# Shaping a nanobody against an Asgard chagasin-domain protein

A phenylalanine sits in a loop of our target, a large aromatic ring on a surface otherwise rich in glutamates and aspartates. The target is a proteinase inhibitor I42 chagasin domain-containing protein from the Asgard group, and the sequence here may be a single domain of it.

Target sequence: MKPPTELIDVEWKTESEREFRVGDVFRLRFHRHGSVGEDAEVEVSDTEVISHEQTETKYLHPERMKPGWSGGDAERGYWTFKAKKPGTATITVRVLFRFEVESEHQVEITVVE

Starting nanobody (VHH): ELQLVESGGGLVQAGGSLTVSCAASGFISRIDSSGWSRQAPGKERELVAAITSDGITDYADTVKGRFTISRDNAKNTLYLQMNSLKPEDTAMYYCAAQAYIPTLRVSIFRTYWGQGTQVTVSG

Predicted structure:
Amino acid sequence: MKPPTELIDVEWKTESEREFRVGDVFRLRFHRHGSVGEDAEVEVSDTEVISHEQTETKYLHPERMKPGWSGGDAERGYWTFKAKKPGTATITVRVLFRFEVESEHQVEITVVE
Amino acid sequence: ELQLVESGGGLVQAGGSLTVSCAASGFISRIDSSGWSRQAPGKERELVAAITSDGITDYADTVKGRFTISRDNAKNTLYLQMNSLKPEDTAMYYCAAQAYIPTLRVSIFRTYWGQGTQVTVSG
Repeated sequence: MKPPTELIDVEWKTESEREFRVGDVFRLRFHRHGSVGEDAEVEVSDTEVISHEQTETKYLHPERMKPGWSGGDAERGYWTFKAKKPGTATITVRVLFRFEVESEHQVEITVVE
Repeated sequence: ELQLVESGGGLVQAGGSLTVSCAASGFISRIDSSGWSRQAPGKERELVAAITSDGITDYADTVKGRFTISRDNAKNTLYLQMNSLKPEDTAMYYCAAQAYIPTLRVSIFRTYWGQGTQVTVSG
């Protein structure tokens, strides 16, 4: 049975550090609009400590995906991670504008027993 | 490592047409969004066209109706068909793509750029 609805969010634009216990599941929210090159990239420094479990996206205004709309719609995305083993790992998020990195953010994650 | 190589650039007369292409090679698990940007001498690089994996496109206003972006997923190749070319379209054309690169330690989408292909429109 999958645990339900209250996922722990890490606000990577303002947080630089976070602590979790082994087994904790958390997520980072991102923005993308692929047809205009707006997106985000994520990197984890140690996947033995933290594993990427899922990436999901949803359109903000799905009616804009219909024929006749230029550029489609932006999406709200989530990366879901799991704390696997005690240790430290850094999550780096790179924000893209027109396919170019516009900013970079890092969160140091500490995982404890 | 993913590599992007543009080709098909050259000299063409105003009013003419040209197709540039961008071939992806190396390890490729999935390409998501991709696009074309251009840079003329003394100008900033500008986005020309983009296409998502779902086939959603967008274009710069300066090329709408004249340029068409497409991709052939079987060949991992991105195309830009340029019609009704103007001297103002003269630029180095670069492709970009986001690709999923699974590794033992890091799973990410990363953005890759080609080295560019020159398009020169005379007249």

A script chose the substitutions, and each variant was built on and compared with the best so far, called the working design. All structures and outcomes were computed, and none was measured in an experiment. Numbering runs sequentially along each chain rather than following an antibody scheme. The starting nanobody could not be placed reliably on the target.

## S34M, R110A and T111Y

S34M in CDR1, with R110A and T111Y in CDR3, lowered predicted affinity. The variant enlarged two small polar side chains and removed a positive charge. Neither it nor its parent had a dependable pose, so contacts could not explain the decline. The starting sequence remained the working design.

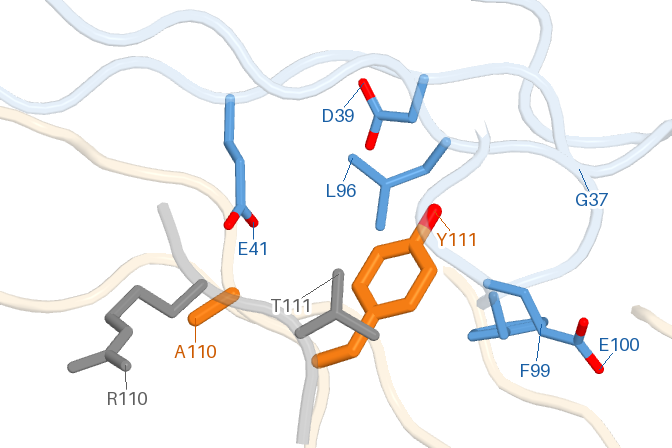
Binder T111Y and R110A, with old side chains in gray, new ones in orange, and target residues including Asp39, Glu41 and Phe99 in blue. Only one of the repeated predictions is pictured each time, with dashes for its possible hydrogen bonds; some don't hold up in repeat predictions, and the text doesn't count them.

## Q98I and S107L

With Q98I and S107L in CDR3, predicted affinity rose sharply, and a well-defined complex appeared. Binder Ile98 nestled against target Asp39, Leu96 and Phe99. Binder Leu107 lay against target Val44 and His52 and formed a main-chain hydrogen bond with Val44.

Both substitutions put hydrophobic side chains beside hydrophobic target residues, probably burying surface that glutamine and serine covered poorly. Their contributions could not be separated, and both entered the working design.

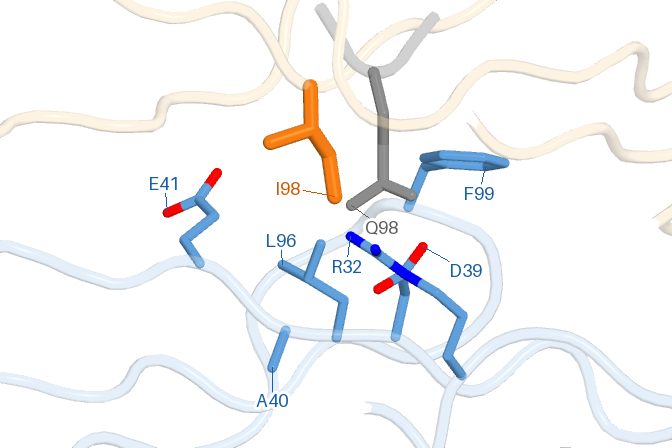
Binder Q98I with target Asp39, Leu96 and Phe99.

## A50Y, D58S, R105H and R110K

Combining A50Y and D58S in CDR2 with R105H and R110K in CDR3 raised predicted affinity. Where alanine had made no lasting contact, binder Tyr50 reached target Gly34 and Phe99 and hydrogen-bonded to Asp39. Binder Ser58 kept the aspartate's hydrogen bond to the target Gly34 backbone and touched Ser35, while removing a negative charge near target Glu75. Binder Ser33 also gained a hydrogen bond to target Arg32.

Binder His105 preserved the backbone bonds to target Thr47, but the two departing arginines took away salt bridges to target Asp46 and Glu43, and binder Arg45 and Thr52 lost contacts. Better packing and less repulsion, including that between binder Arg110 and target Arg94, may have outweighed those losses. All four substitutions were carried forward.

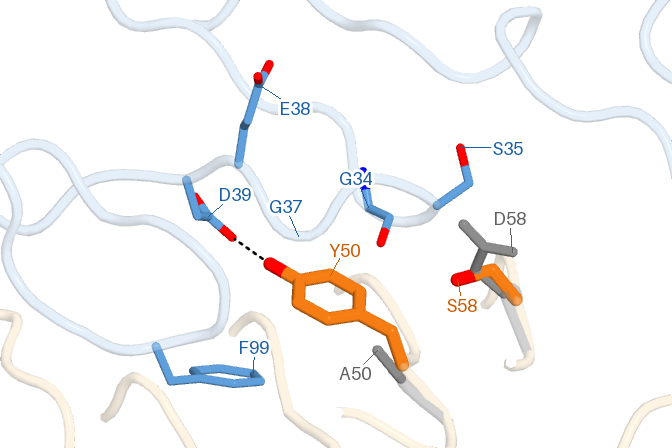
Binder D58S and A50Y with target Gly34, Ser35, Asp39 and Phe99, the old binder overlaid on the new pose.

## I98Y and L107I

After I98Y and L107I, predicted affinity fell steeply, and the pair was discarded. No reliable pose remained. Tyrosine may have been too bulky beside target Leu96 and Phe99, while isoleucine, which branches closer to the backbone than leucine, may have fitted poorly against target Val44 and His52.

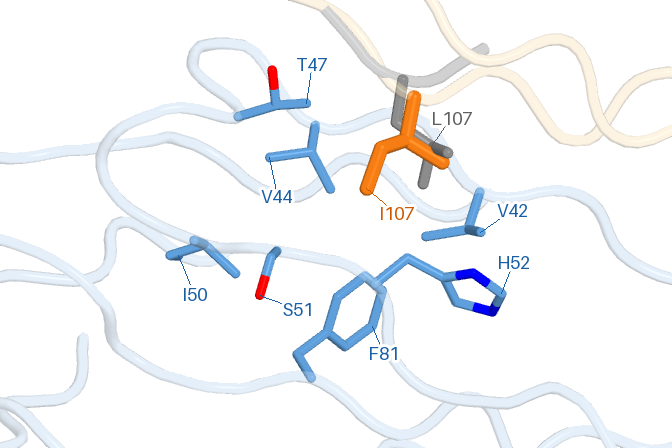
Binder L107I with target Val44, Thr47 and His52.

## S33T, H105R and V106K

The variant carrying S33T, H105R and V106K lost predicted affinity and was set aside. Binder Arg105 formed salt bridges with target Asp46 and Glu48, and binder Lys106 leaned on target Ser45, which valine had only brushed. Binder Thr33 kept the hydrogen bond to target Asp39 and touched Phe99, but lost the bond to Arg32.

That loss may have mattered, though the contacts offered no clear explanation. Surface salt bridges often earn little, because both partners are already well solvated by water.

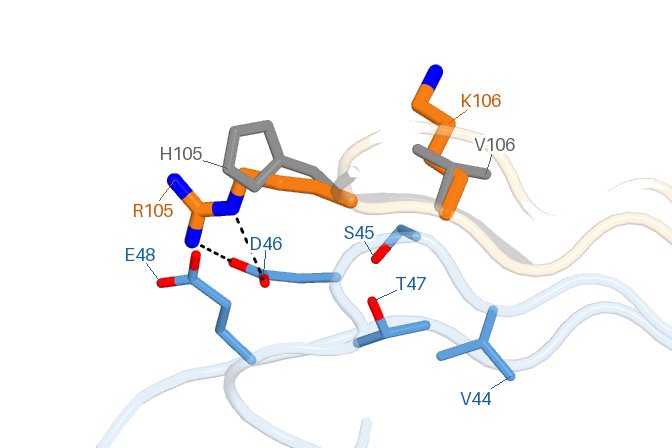
Binder H105R and V106K with target Ser45, Asp46 and Glu48.

## H105N and L107R

H105N with L107R sent predicted affinity far down, and neither was kept. The complex became too uncertain to read. Binder His105 had hydrogen-bonded through its backbone, which asparagine could in principle also do. The likelier problem was a long, charged arginine where binder Leu107 had covered target Val44 and His52.

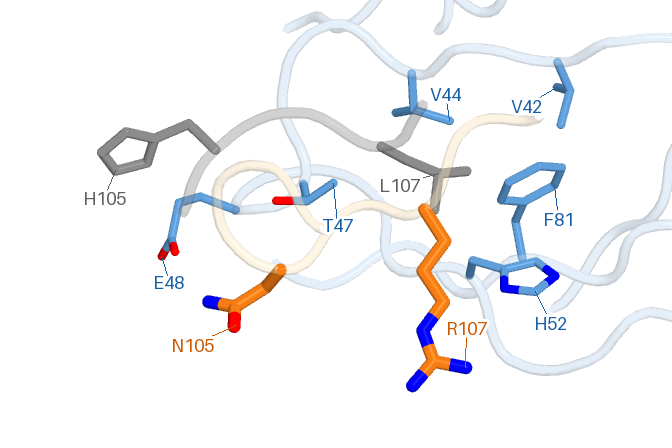
Binder L107R and H105N overlaid on the earlier pose, with target Val44, Thr47, Glu48 and His52.

## S33T and F109L

Pairing S33T with F109L caused a large fall in predicted affinity and left no trustworthy pose. In the working design, which stayed unchanged, binder Phe109 rested on target Val42 and Trp79, while binder Ser33 hydrogen-bonded to target Arg32 and Asp39. Threonine at 33 had been compatible with a pose before, so removing the aromatic ring, alone or in combination, may have been what tipped the balance.

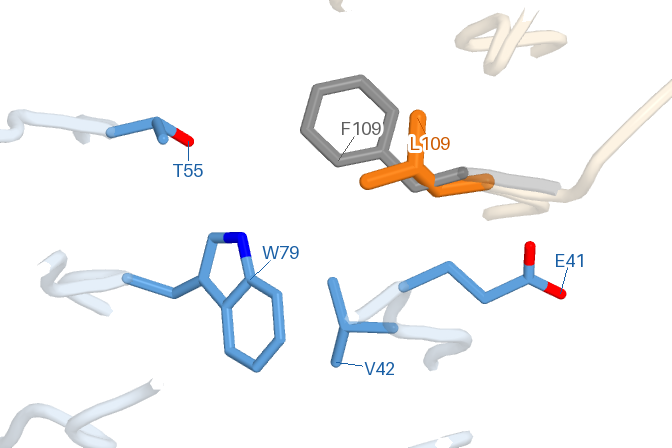
Binder F109L with target Glu41, Val42, Thr55 and Trp79.

## D32L, A96L, K110G and T111M

With D32L, A96L, K110G and T111M, predicted affinity plunged. The variant had no settled placement and was dropped. It removed the groups behind two polar links, the salt bridge from binder Asp32 to target Arg32 and the side-chain hydrogen bond from binder Thr111 to target Glu41. Leucine may also have crowded target Phe99 where binder Ala96 had fitted, and glycine may have loosened CDR3.

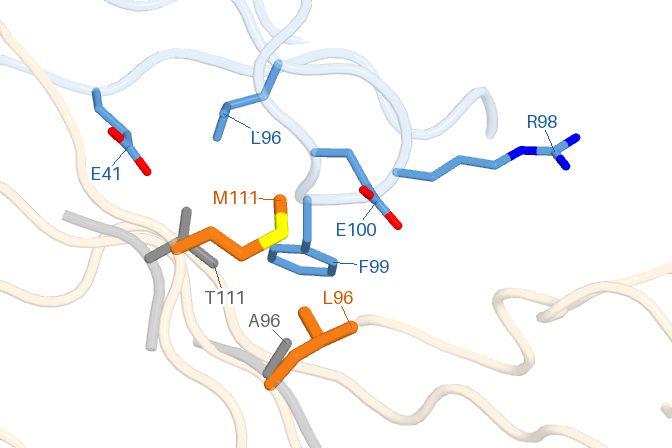
Binder T111M and A96L overlaid on the earlier pose, with target Glu41, Leu96 and Phe99.

## Y50A and L107A

Y50A and L107A cut predicted affinity heavily, so the larger residues stayed. A pose survived, showing what the trimming removed. Binder Ala50 touched target Ser35 and Phe99 but could not hydrogen-bond to Asp39. Binder Ala107 only grazed the target strand, losing the backbone bond to Val44 and the contact with His52.

Binder Ser33, Ser58 and His105 lost hydrogen bonds too, suggesting that the larger side chains had helped seat the rest of the interface.

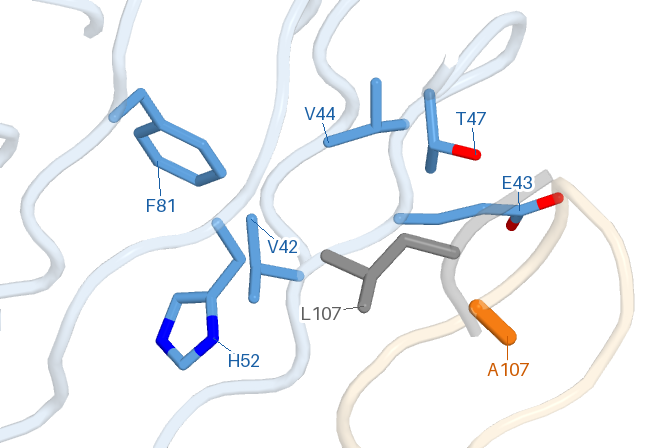
Binder L107A with target Val42, Glu43, Val44 and His52.

## D54E, H105Y, V106L and F109Y

Together, D54E, H105Y, V106L and F109Y lowered predicted affinity greatly and were not adopted. No dependable complex emerged. Binder Asp54 and Val106 had hardly met the target, whereas binder Phe109 had sat on target Val42 and Trp79. An added hydroxyl might suit that nonpolar patch poorly, but all four side chains grew, and the cause stayed unresolved.

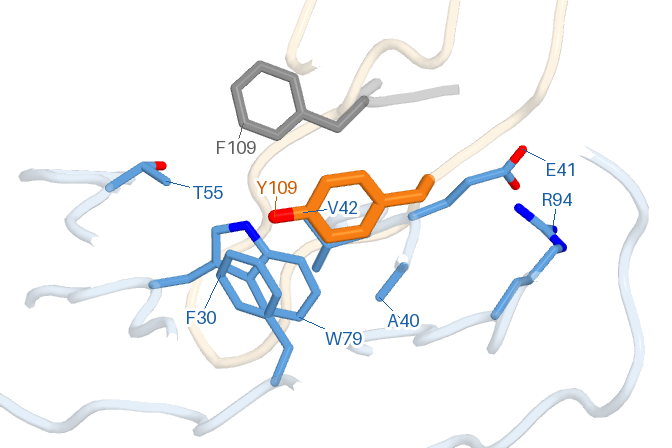
Binder F109Y overlaid on the earlier pose, with target Val42, Thr55 and Trp79.

## S34Q, S58N, A96L and K110N

S34Q, S58N, A96L and K110N produced a steep drop in predicted affinity, leaving the working design as it was. The pose was lost, as it had been in the earlier variant containing A96L. Binder Ser34 and Ala96 both lay near target Phe99, so enlarging them may have taken up the room its ring needed. Asparagine could also have disturbed the bond from binder Ser58 to the target Gly34 backbone.

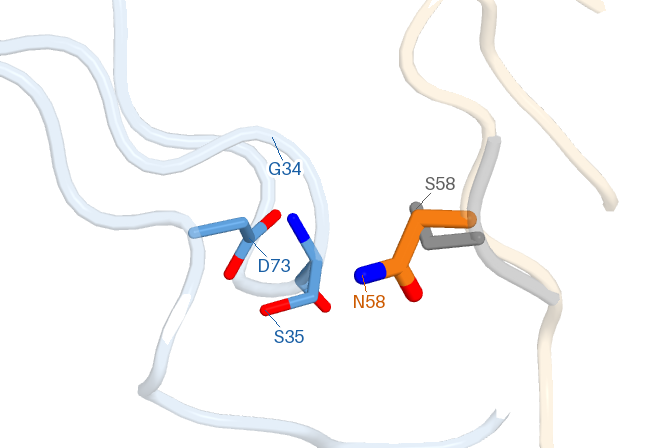
Binder S58N overlaid on the earlier pose, with target Gly34, Ser35 and Asp73.

## Y100W, I108R and F109L

With Y100W, I108R and F109L in CDR3, predicted affinity rose. Binder Tyr100 had made no consistent contact, but Trp100 spread across target Val42, His52 and Trp79. Binder Arg108 lay against target Glu43, as isoleucine had, and added a salt bridge. Binder Leu109 kept the backbone bond to target Val42 and touched Glu41, Val42 and Trp79. Elsewhere, binder Val106 met target Glu43, and binder Ser58 lost its bond to target Gly34.

F109L had earlier accompanied a large loss, so its effect apparently depended on its partners. Perhaps tryptophan supplied the aromatic surface that leucine lacked. All three substitutions joined the working design.

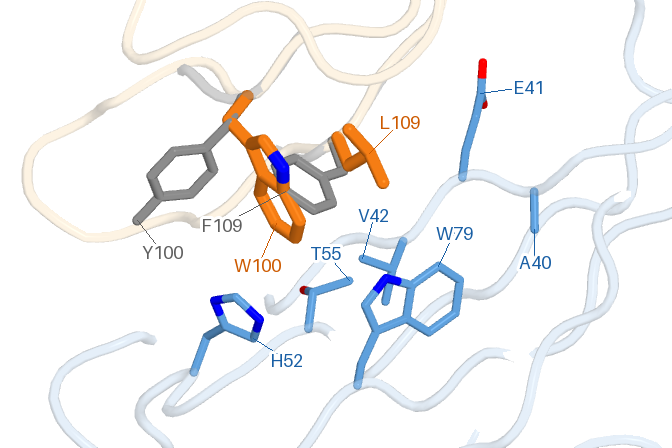
Binder F109L and Y100W with target Val42, His52 and Trp79.

## S34E, A96S, L107R and R108Y

After S34E, A96S, L107R and R108Y, predicted affinity fell a long way, and the variant was rejected. Without a reliable pose, only the old contacts offered clues. The first two substitutions added polarity near target Phe99, L107R put a charge where leucine had covered target Val44, and tyrosine could not maintain the salt bridge to target Glu43.

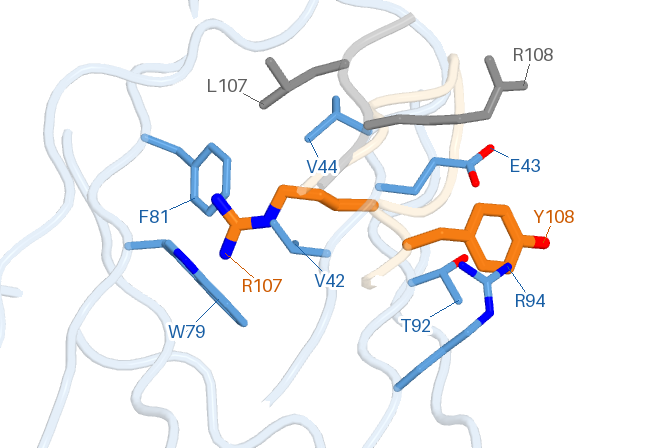
Binder L107R and R108Y overlaid on the earlier pose, with target Val42, Glu43 and Val44.

## Y50A, I98G, H105R and K110R

Y50A, I98G, H105R and K110R sharply reduced predicted affinity, and none was retained. The nanobody shifted, and its Ala50 and Gly98 no longer held on to the target, giving up the contacts around Asp39 and Phe99. Binder Ser33 also lost its bond to target Asp39. Binder Arg105 regained the salt bridge with target Asp46, evidently too little compensation, while binder Arg110 merely skimmed target Glu41.

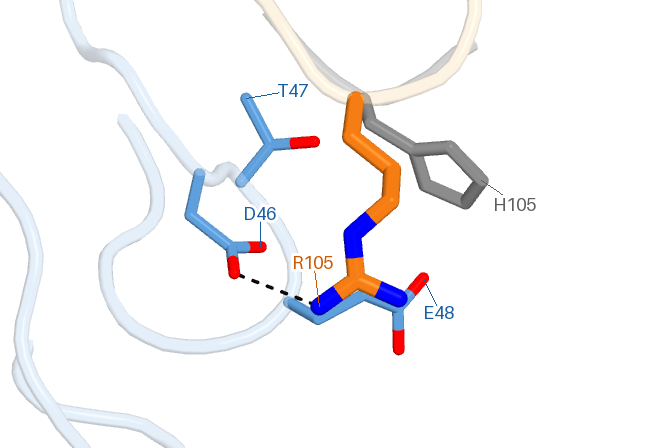
Binder H105R with target Asp46, Thr47 and Glu48.

## Y50A, S58D, W100Y and L107S

Restoring four starting residues through Y50A, S58D, W100Y and L107S made predicted affinity tumble, and the working design stood. The variant had no clear placement. It stripped away binder Tyr50, Trp100 and Leu107, which together had covered target Phe99, Val42, Val44, His52 and Trp79, and it may have revived the repulsion with target Glu75.

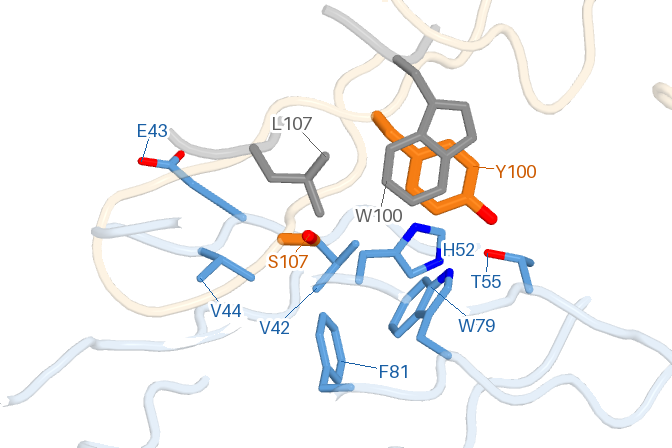
Binder L107S and W100Y overlaid on the earlier pose, with target Val42, Val44, His52 and Trp79.

## I56V and L107I

I56V in CDR2 and L107I in CDR3 brought a large fall in predicted affinity and were discarded. Binder position 56 traded target Tyr59 for Met65. Binder Ile107 kept the backbone bond to target Val44, but its packing moved from Val44 and His52 to Thr47. A new backbone hydrogen bond from binder Leu104 to target Thr47 did not make up the difference. Both substitutions preserved hydrophobicity, which suggests that shape mattered too.

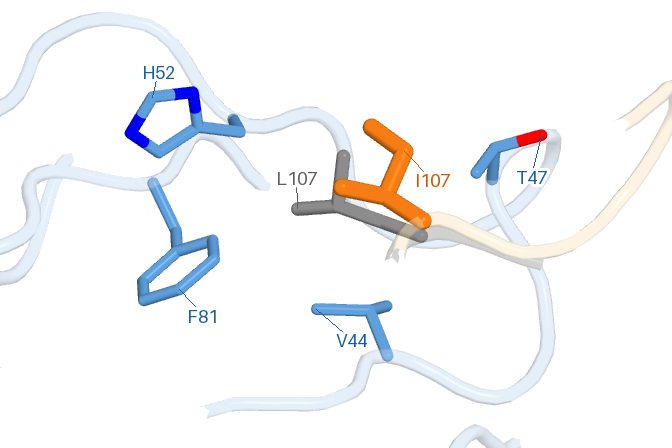
Binder L107I with target Val44, Thr47, His52 and Phe81.

## V106K, L107S and R108A

With V106K, L107S and R108A, predicted affinity dropped steeply, and the working design was retained. Binder Lys106 took over the salt bridge to target Glu43 that binder Ala108 could no longer make. Binder Ser107 held the backbone bond to target Val44 but lost leucine's packing, and binder His105 lost a hydrogen bond to target Thr47. With the charge pair replaced, the missing hydrophobic contact seemed the likeliest cause.

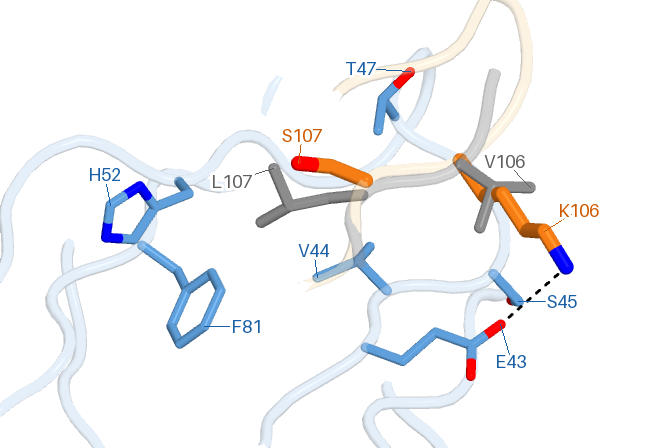
Binder L107S and V106K with target Glu43, Val44 and His52.

## The resulting design

The best design overall came from the Y100W, I108R and F109L variant, which also carried A50Y, D58S, Q98I, R105H, S107L and R110K. Its predicted affinity was far above that of the start, and its interface was modelled with confidence.

Final sequence: ELQLVESGGGLVQAGGSLTVSCAASGFISRIDSSGWSRQAPGKERELVAYITSDGITSYADTVKGRFTISRDNAKNTLYLQMNSLKPEDTAMYYCAAIAWIPTLHVLRLKTYWGQGTQVTVSG

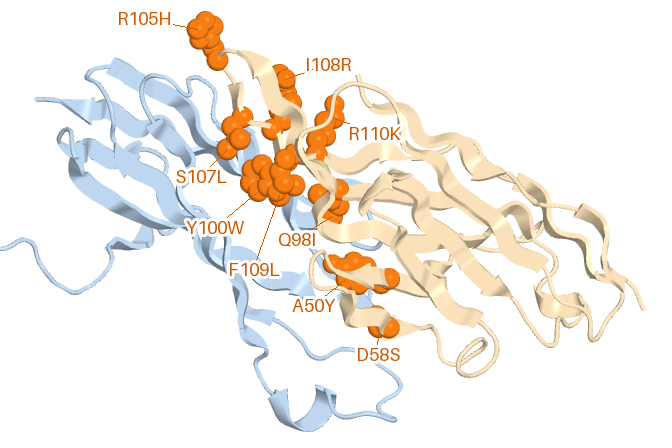
The whole final complex, with the target in pale blue, the binder in pale orange and side chains that differ from the start as orange spheres.

## What this target wants from a binder

The predictions favored covering two hydrophobic patches. At the first, target Phe99 was surrounded by binder Tyr50, Ala96, Ile98 and Thr111, with framework Leu47 and Trp113. The preferred binder had a hydrogen-bonding aromatic at 50, a small residue at 96 and a medium aliphatic at 98. At the second, target Val42, Val44, His52 and Trp79 were best matched by leucine at binder position 107 and a broad aromatic at 100, in whose company leucine served at 109.

Polar contacts appeared to hold the alignment. The backbones of binder residues 105, 107, 109 and 111 hydrogen-bonded to target Thr47, Val44, Val42 and Glu41, respectively. Binder Asp32 and Arg108 paired with target Arg32 and Glu43, and small neutral serines suited binder positions 33 and 58.

The predictions disfavored every variant that replaced binder Leu107, even with isoleucine, along with those that crowded or emptied the space around target Phe99. Salt bridges did not rescue variants that gave up packing. Because substitutions always came in groups, these preferences remain inferences about individual positions, but together they favor well-shaped hydrophobic contacts and intact backbone pairing, with charge in a supporting role.